Q: The target is a cytotoxin from bacteria, and the chain used here may be only one domain of it. Its sequence is: MKIVRTDAFKKDFEKLPKTIQEKFEKKIILFISNIKHPSLRVKKMKGHKNRWEASIDMFYRFTFEIHQDFYLFRRIGPHDDVLKRL
The binder is a nanobody of 118 residues, and both chains are numbered sequentially as shown. The starting sequence is: QVQLQESGGGLVQAGGSLRLSCAASAALSSFSTIGWYRQAPGKERAAAAAAFSDGATYAADSVKGRFTISRDNAKNTVYLQMNSLKPEDTAVYYCAAERSGDDDLEYWGQGTQVTVSS

The two are predicted to dock like this:
Amino acid sequence: MKIVRTDAFKKDFEKLPKTIQEKFEKKIILFISNIKHPSLRVKKMKGHKNRWEASIDMFYRFTFEIHQDFYLFRRIGPHDDVLKRL
Amino acid sequence: QVQLQESGGGLVQAGGSLRLSCAASAALSSFSTIGWYRQAPGKERAAAAAAFSDGATYAADSVKGRFTISRDNAKNTVYLQMNSLKPEDTAVYYCAAERSGDDDLEYWGQGTQVTVSS
Repeated sequence: MKIVRTDAFKKDFEKLPKTIQEKFEKKIILFISNIKHPSLRVKKMKGHKNRWEASIDMFYRFTFEIHQDFYLFRRIGPHDDVLKRL
Repeated sequence: QVQLQESGGGLVQAGGSLRLSCAASAALSSFSTIGWYRQAPGKERAAAAAAFSDGATYAADSVKGRFTISRDNAKNTVYLQMNSLKPEDTAVYYCAAERSGDDDLEYWGQGTQVTVSS
């Protein structure tokens, strides 16, 4: 499975605290190897057909879509911000 | 084992201020993330404010400009200064933290009640 990042995700990522950027890089390795790992806390977002969220830490999450051959990473940021965007 | 102990909650009039404290049993430098969640009556627990090991901070939109998170490393204590309080800020406030290293270890305080009267 490939990972594709939206332009919005790339801009969101640049704004993150360095600590969160580093945590995300570790989480992506885990995400690729085992998306069902408990620490990722993957949840399907209600009210959307193909929108999922996963945890970076207690305060930060990212959202993604699941496609046959790739994941599309859409937004990354604080929990409240991510839930309000698309 | 890490313990987080909140204090400073209470009853305050709308427009007033409170400062919450979270005393940690470990050095603040051992946490990659430490901050505050709150749970209003009938609502899910929600993030309010956080501080990160790189010095950055976060505040939810609902409290931005009114709540300020700070730390005193010598006392292993994190503070939440809450100004211009509104009745909708009424909640149990929880200190919450993650240790540096593995991201699997989460710590929670027992919570402190903040009640804002009109």
What does the site look like, and how does the nanobody sit on it?

A: The site combines a greasy centre with charged surroundings. Met58, Phe59 and Tyr60 of the target run through the middle, with Pro17, Thr19 and Ile20 to one side. Lys23, Lys27 and Arg41 supply positive charge, while Asp57, Asp80 and Asp81 supply negative charge. In the starting complex, the nanobody's CDR1 reaches the target's Lys23, Asp57 and Phe59. CDR2 covers Pro17, Thr19, Ile20 and Tyr60, with Phe52 at its centre. CDR3 brings acidic residues to Lys23, Lys27 and Arg41. Both the complexes and the binding outcomes are computed from models, not measured. Whether any of these designs really binds is unknown.

Q: The first step makes one substitution in CDR2, S53P, replacing a small polar residue with a rigid one. What happens?

A: Predicted binding is essentially unchanged, so the starting design remains the parent sequence. Ser53 hydrogen-bonds to the target's Thr19, whereas Pro53 only grazes it. The neighbouring binder residue Asp54 also loses its hydrogen bonds to Thr19 and its packing on Lys18. Since proline's side chain cannot hydrogen-bond, the loss at position 53 is natural; the flat outcome suggests that these polar contacts contribute little.

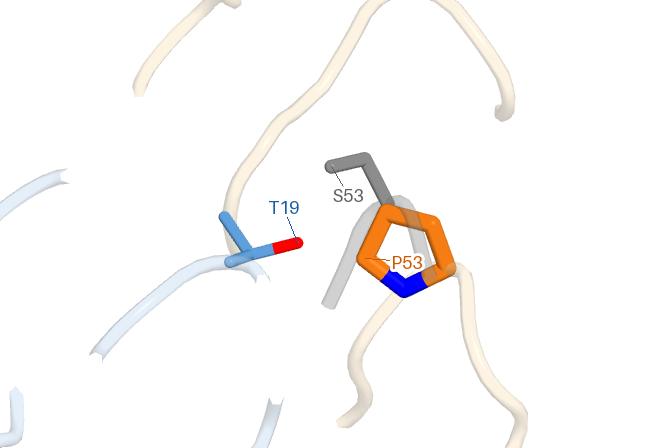
The S53P substitution beside the target's Thr19, with the old side chain in gray, the new one in orange and target residues in blue. Each close-up shows one of several predicted models, with close polar atoms joined by dashes; the text follows the consensus of the predictions, so the two can differ.

Q: The next step combines T33V in CDR1 with F52W and A56S in CDR2. How does the trio fare?

A: Predicted binding is improved, and all three substitutions are carried into the parent sequence. Val33 gives up Thr33's hydrogen bonds to the target's Lys23 and Asp57 but still packs on Phe59, and now on Asp57 too. Trp52 keeps Phe52's packing on Thr19, Ile20 and Tyr60, loses Pro17, and adds packing on Phe59 and a hydrogen bond to Asp57. Ser56 makes only slight contact with Pro17 and Thr19. Trp52's larger aromatic surface may help, but this step alone cannot divide the credit.

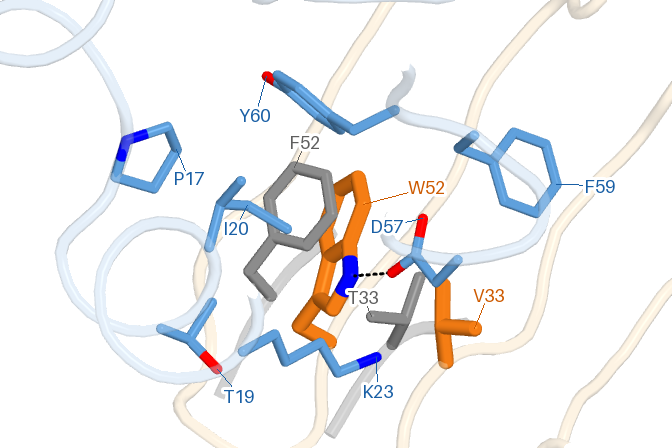
F52W and T33V, drawn with the target's Pro17, Thr19, Ile20, Lys23, Asp57, Phe59 and Tyr60.

Q: In CDR3, E98Y exchanges an acid for a bulky aromatic. What is the predicted effect?

A: It is strongly negative, and the parent sequence stays as it was. Glu98 packs on the target's Asp57 and Met58, and its side chain hydrogen-bonds to the backbone of Met58. With Tyr98, the model no longer settles on a clear arrangement of the two proteins, so there are no new contacts to interpret. Tyrosine is larger and lacks the acid group, which probably makes it a poor stand-in here.

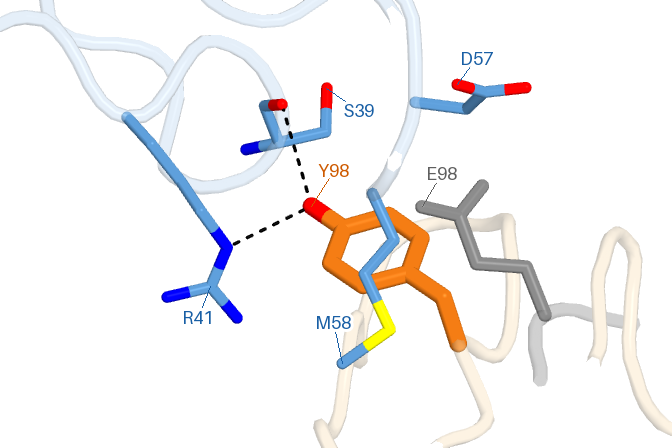
E98Y in CDR3, shown with the target's Ser39, Arg41, Asp57 and Met58.

Q: W52F puts phenylalanine back at position 52 in CDR2 while leaving Val33 and Ser56 in place. Where does that lead?

A: Predicted binding is much weaker than for the parent sequence, which is retained. Phe52 still packs on the target's Thr19, Ile20 and Tyr60, but the packing on Phe59 and the hydrogen bond to Asp57 disappear. Elsewhere, binder Asp103 loses its salt bridge with Lys27. Because only position 52 changes, this step shows that the parent's predicted strength depends on Trp52. The likely reason is tryptophan's greater size and its ability to hydrogen-bond.

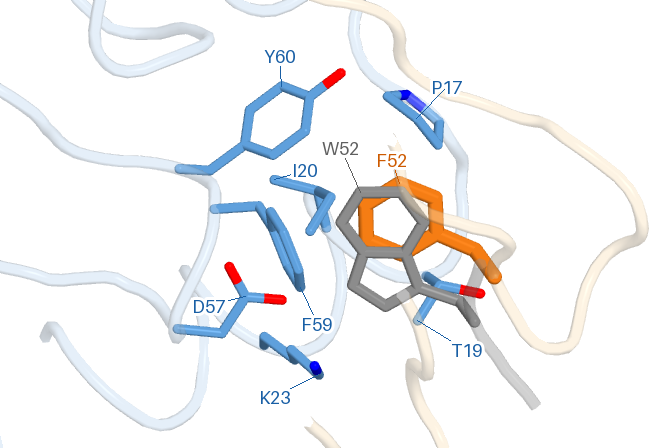
W52F in CDR2, with the target's Pro17, Thr19, Ile20, Lys23, Asp57, Phe59 and Tyr60.

Q: E106R, in CDR3, reverses a charge. How does the prediction respond?

A: It hardly moves: predicted binding is about the same, and the parent sequence is kept. Glu106 forms a salt bridge with the target's Arg41 and packs on Arg41 and Met58. Arg106 keeps the packing but places its positive charge near Arg41 and Arg61. It also gains hydrogen bonds to the target's Ser55 and the backbone of Asp57. These new polar contacts may offset the charge repulsion.

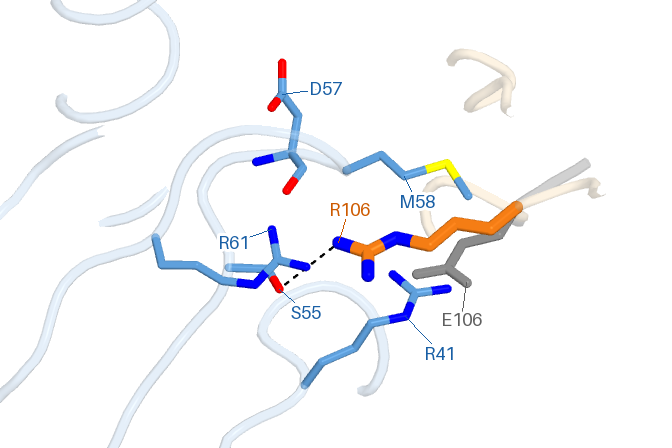
E106R in CDR3, alongside the target's Arg41, Ser55, Asp57, Met58 and Arg61.

Q: Another step touches all three loops: G35R in CDR1, S56A in CDR2 and D103R in CDR3. What does the combination do?

A: Predicted binding is greatly reduced, so none of the three is kept. In the parent sequence, Gly35 lightly touches the target's Phe59, Ser56 makes slight contact with Pro17 and Thr19, and Asp103 forms a salt bridge with Lys27 plus a backbone hydrogen bond to Arg41. The variant yields no dependable placement. Arginine at 103 would bring positive charge towards Lys27, a plausible problem, but the three effects cannot be separated.

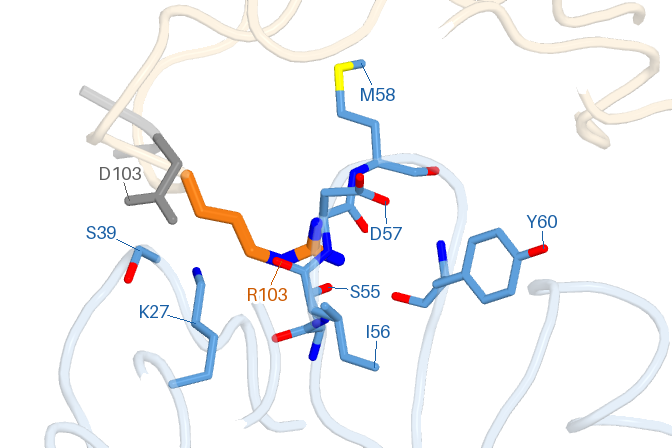
D103R laid onto the earlier design's pose, with the target's Lys27, Ser39, Ser55, Ile56, Asp57, Met58 and Tyr60.

Q: S56G strips the side chain from position 56 in CDR2. Does that matter?

A: Yes, predicted binding is weaker, and Ser56 stays in the parent sequence. Its slight contact with the target's Pro17 and Thr19 gives way to no lasting contact at all. Binder Asp54 gains a hydrogen bond to Thr19, but that does not rescue the prediction. A likely reason is that glycine has no side chain with which to cover this edge of the site.

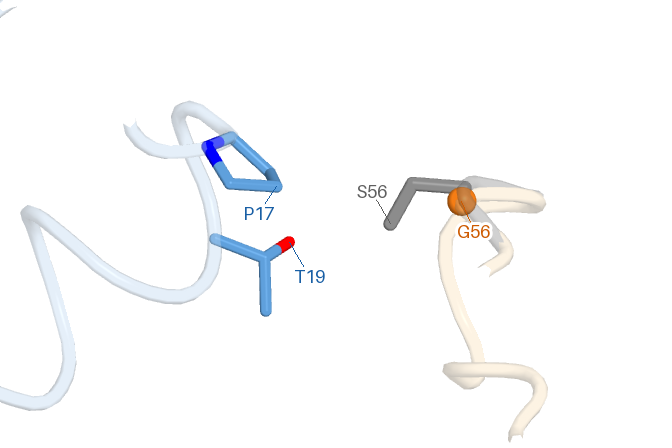
S56G in CDR2, near the target's Pro17 and Thr19.

Q: The next trio is S32D in CDR1, D54S in CDR2 and E106D in CDR3. What is the outcome?

A: A large predicted loss, leaving the parent sequence untouched. Ser32's hydrogen bond to the target's Lys23 is replaced by packing from Asp32. Ser54 still packs on Thr19 and adds a hydrogen bond to it. Asp106 keeps the salt bridge with Arg41 and the packing on Met58, but no longer packs on Arg41. The backbone hydrogen bonds from binder Asp103 and Asp104 to Arg41 also vanish. Aspartate's shorter side chain may contribute at 106, though the step does not isolate it.

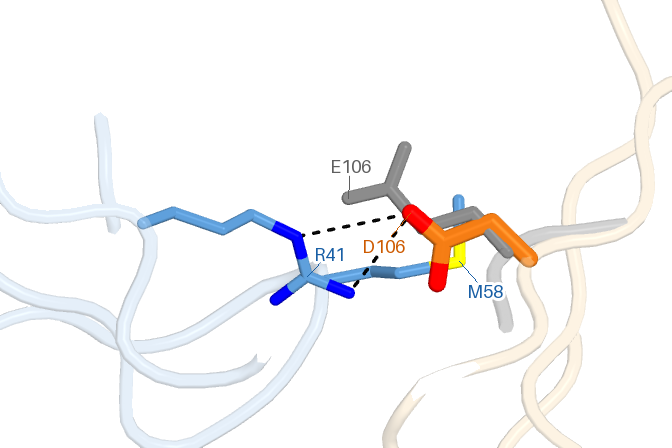
E106D in CDR3, with the target's Arg41 and Met58.

Q: W52D and S56A in CDR2 are joined by D103P in CDR3. How does this set compare?

A: Predicted binding is far weaker than for the parent sequence, which carries on unchanged. Trp52 normally packs on the target's Thr19, Ile20, Phe59 and Tyr60 and hydrogen-bonds to Asp57, while Asp103 pairs with Lys27. The model gives no reliable pose for the variant. Aspartate at 52 is small and negatively charged, so it probably suits neither the greasy surface nor nearby Asp57. Even so, the blame may be shared.

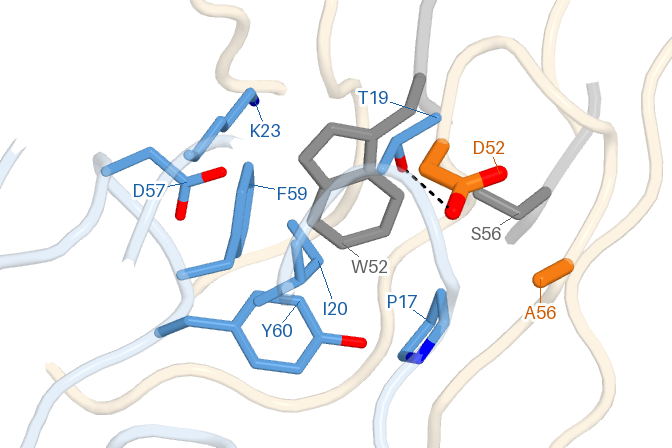
W52D and S56A in CDR2, with the target's Pro17, Thr19, Ile20, Lys23, Asp57, Phe59 and Tyr60.

Q: A96S adds just a hydroxyl group at position 96 in CDR3. Is that enough to shift the prediction?

A: It is: predicted binding is reduced, and Ala96 is retained in the parent sequence. Both alanine and serine pack on the target's Met58, so the listed contact does not account for the drop. Nor does a new salt bridge between binder Asp61 and the target's Lys84 compensate. One plausible reason is that a polar hydroxyl is less at home against nonpolar Met58.

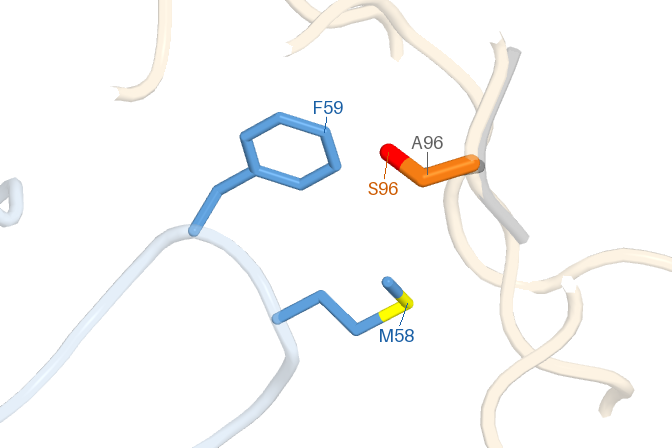
A96S in CDR3, facing the target's Met58 and Phe59.

Q: What about S32D in CDR1, S56W in CDR2 and E98V in CDR3, made together?

A: The predicted effect is strongly negative, and all three are dropped. The parent sequence has Ser32 hydrogen-bonded to the target's Lys23, Ser56 lightly touching Pro17 and Thr19, and Glu98 engaging Asp57 and Met58. No trustworthy arrangement emerges for the variant. Valine cannot replace Glu98's hydrogen bond to the backbone of Met58, which may be part of the trouble, but the individual contributions remain unknown.

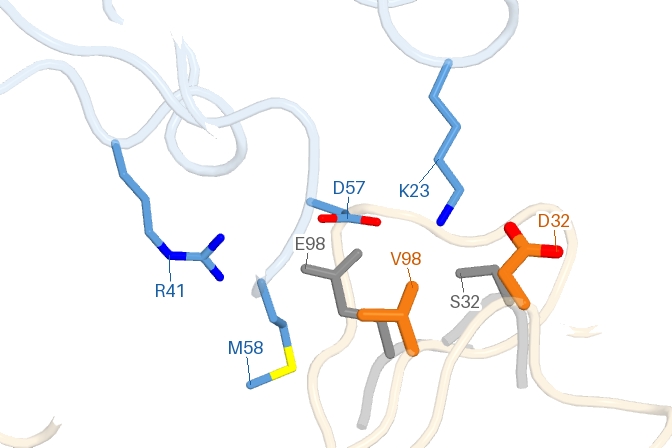
E98V and S32D, with the target's Lys23, Arg41, Asp57 and Met58.

Q: G35A adds a single methyl group at position 35 in CDR1. How large is its effect?

A: Very large for so small a change: predicted binding falls sharply, and Gly35 stays in the parent sequence. Gly35 only brushes the target's Phe59, so little direct contact is at stake. With Ala35, the model loses any clear pose. The probable reason is size, with too little room for even a methyl group, though the contacts cannot confirm this.

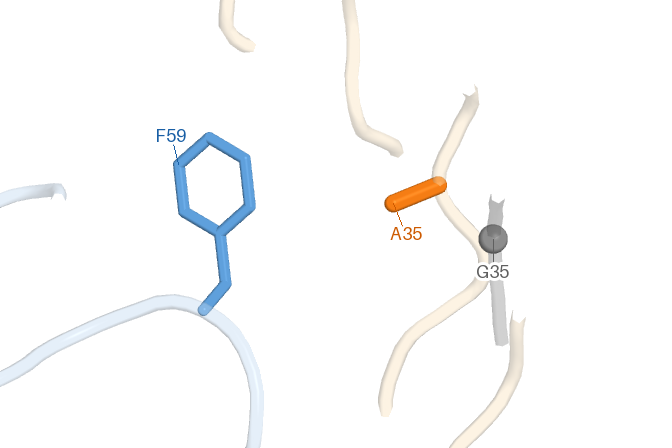
G35A in CDR1, beside the target's Phe59.

Q: S56V returns to position 56 in CDR2, this time with a branched, nonpolar side chain. What follows?

A: Predicted binding is improved, and Val56 enters the parent sequence. Ser56 makes only slight contact with the target's Pro17 and Thr19; Val56 packs properly on Pro17. Binder Asp54 also gains a hydrogen bond to Thr19, but the same bond appears in the weaker S56G variant, so it is unlikely to explain the gain. Valine's added nonpolar bulk against proline is the simpler inference.

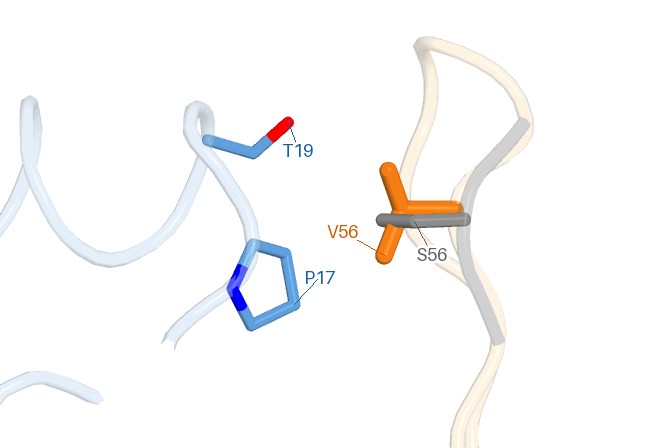
S56V in CDR2, with the target's Pro17 and Thr19.

Q: With Val56 in place, a step combines V33Y in CDR1, W52S in CDR2 and D103Y in CDR3. What does it do?

A: It produces a large predicted loss, and the parent sequence keeps Val33, Trp52 and Asp103. Those residues respectively pack on the target's Asp57 and Phe59, cover the stretch from Thr19 to Tyr60, and pair with Lys27. The variant has no well-defined pose. Serine is too small to replace tryptophan's broad surface, and tyrosine lacks aspartate's charge, but either change, or V33Y, could be responsible.

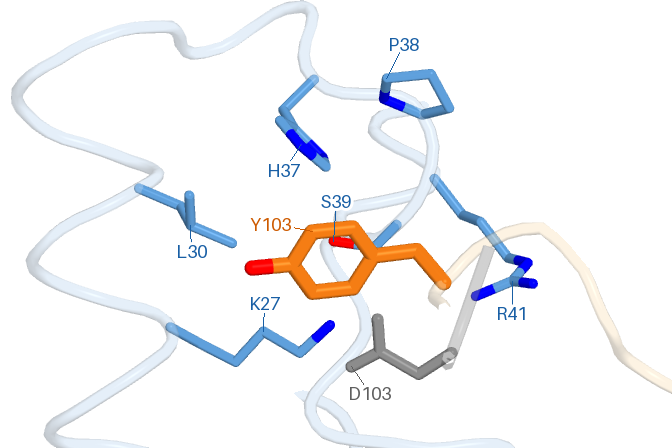
D103Y laid onto the earlier design's pose, with the target's Lys27, Leu30, His37, Pro38, Ser39 and Arg41.

Q: A96G trims position 96 in CDR3 to a bare hydrogen. Does predicted binding change?

A: No, it is about level with the parent sequence, which stays in place. Ala96 packs on the target's Met58, while Gly96 makes only faint contact. That small loss seems tolerable. Unlike serine, glycine puts no polar group against Met58, which may be why A96S fares worse.

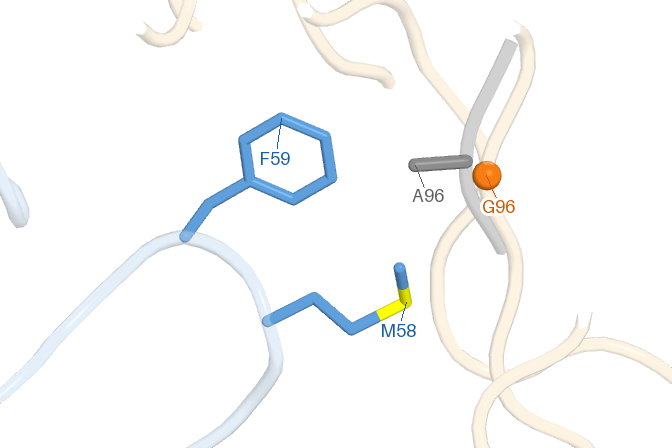
A96G in CDR3, next to the target's Met58 and Phe59.

Q: A50G and V56I in CDR2 come with L105G in CDR3. What is the verdict on the three?

A: Predicted binding is much reduced, so the parent sequence stands. Gly50 loses most of Ala50's packing on the target's Phe59, and Gly105 gives up a faint touch on Arg41. Ile56 actually reaches further than Val56, packing on Thr19 and Ile20 as well as Pro17. Yet Trp52 no longer packs on Thr19, and Asp103 loses both its salt bridge with Lys27 and its backbone hydrogen bond to Arg41. The two glycines remove nonpolar bulk, a possible cause, but V56I cannot be judged separately.

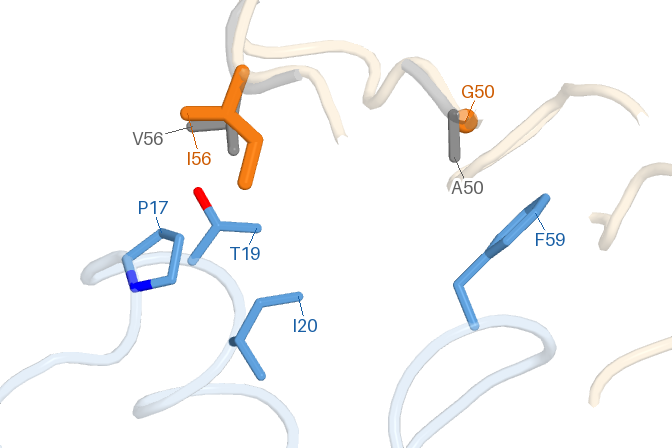
V56I and A50G in CDR2, with the target's Pro17, Thr19, Ile20 and Phe59.

Q: G35M in CDR1 is paired with W52Q and Y58I in CDR2. How do they do?

A: Predicted binding is far weaker, and the parent sequence is unchanged. It has Gly35 close to the target's Phe59, Trp52 across the central patch and Tyr58 packed on Pro78. The variant's pose is too uncertain to read. Methionine's bulk at 35 is a likely burden, given the result for G35A, but the other two substitutions may also contribute.

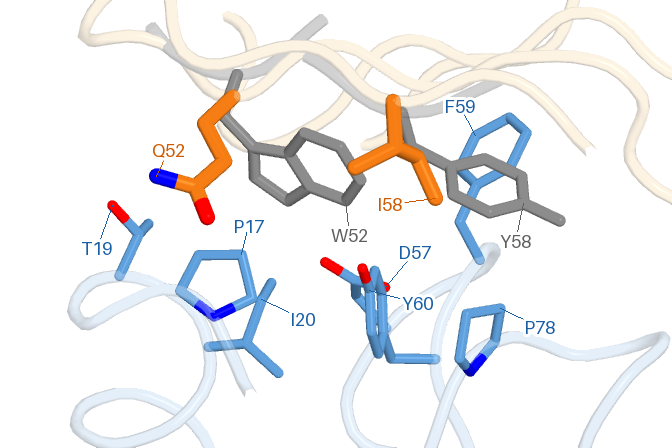
W52Q and Y58I laid onto the earlier design's pose, with the target's Pro17, Thr19, Ile20, Asp57, Phe59, Tyr60 and Pro78.

Q: And W52N in CDR2 with S100R and G101D in CDR3?

A: Again the predicted loss is large, and the parent sequence is retained. Asn52 only skims the target's Pro17, Thr19 and Ile20, losing Trp52's packing on Phe59 and Tyr60 and its hydrogen bond to Asp57. Positions 100 and 101 have no steady target contact before or after. The backbone hydrogen bonds from binder Asp103 and Asp104 to Arg41 disappear, while Ala47 and Ala60 gain packing on His79 and Asp80. Asparagine's small, polar side chain is a plausible main cause, though not an isolated one.

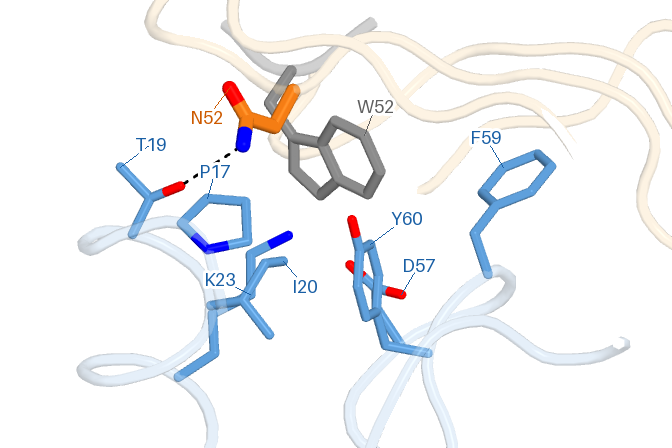
W52N in CDR2, with the target's Pro17, Thr19, Ile20, Lys23, Asp57, Phe59 and Tyr60.

Q: Which sequence stands as the overall best, and how does it compare with the start?

A: It is the parent sequence carrying T33V, F52W and A56V, and its predicted binding is far stronger than that of the starting design. The full sequence is: QVQLQESGGGLVQAGGSLRLSCAASAALSSFSVIGWYRQAPGKERAAAAAAWSDGVTYAADSVKGRFTISRDNAKNTVYLQMNSLKPEDTAVYYCAAERSGDDDLEYWGQGTQVTVSS

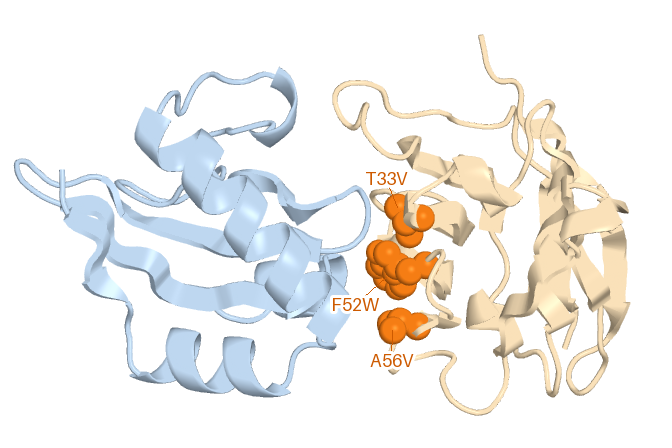
The whole final complex, with the target in pale blue, the binder in pale orange and the side chains that differ from the start as orange spheres.

Q: What, then, does this target want from a binder?

A: The predictions favor a large aromatic at the centre of CDR2. Trp52 spans the target's Thr19, Ile20, Phe59 and Tyr60 and hydrogen-bonds to Asp57. Phenylalanine alone is much weaker there, and every combination with a small or polar residue at 52 also fails. Beside it, position 56 favors compact nonpolar bulk against Pro17: valine beats serine, and serine beats glycine. Isoleucine and tryptophan are tried there only in failing combinations, so their own effects stay open.

In CDR3, the predictions favor keeping Glu98 by Met58, since tyrosine alone is very costly. Asp103 suits the positive Lys27, although its replacements are never tested alone. Position 106 is more forgiving, as glutamate and arginine come out level. Position 96 should stay small and nonpolar, with alanine or glycine preferred to serine.

In CDR1, Gly35 is best left alone, because even alanine is predicted to be very harmful. Val33 belongs to the best design, but its separate contribution is unresolved. Overall, the predictions favor broad aromatic and nonpolar cover over the greasy centre, acids facing Lys27 and Arg41, and no added bulk at position 35.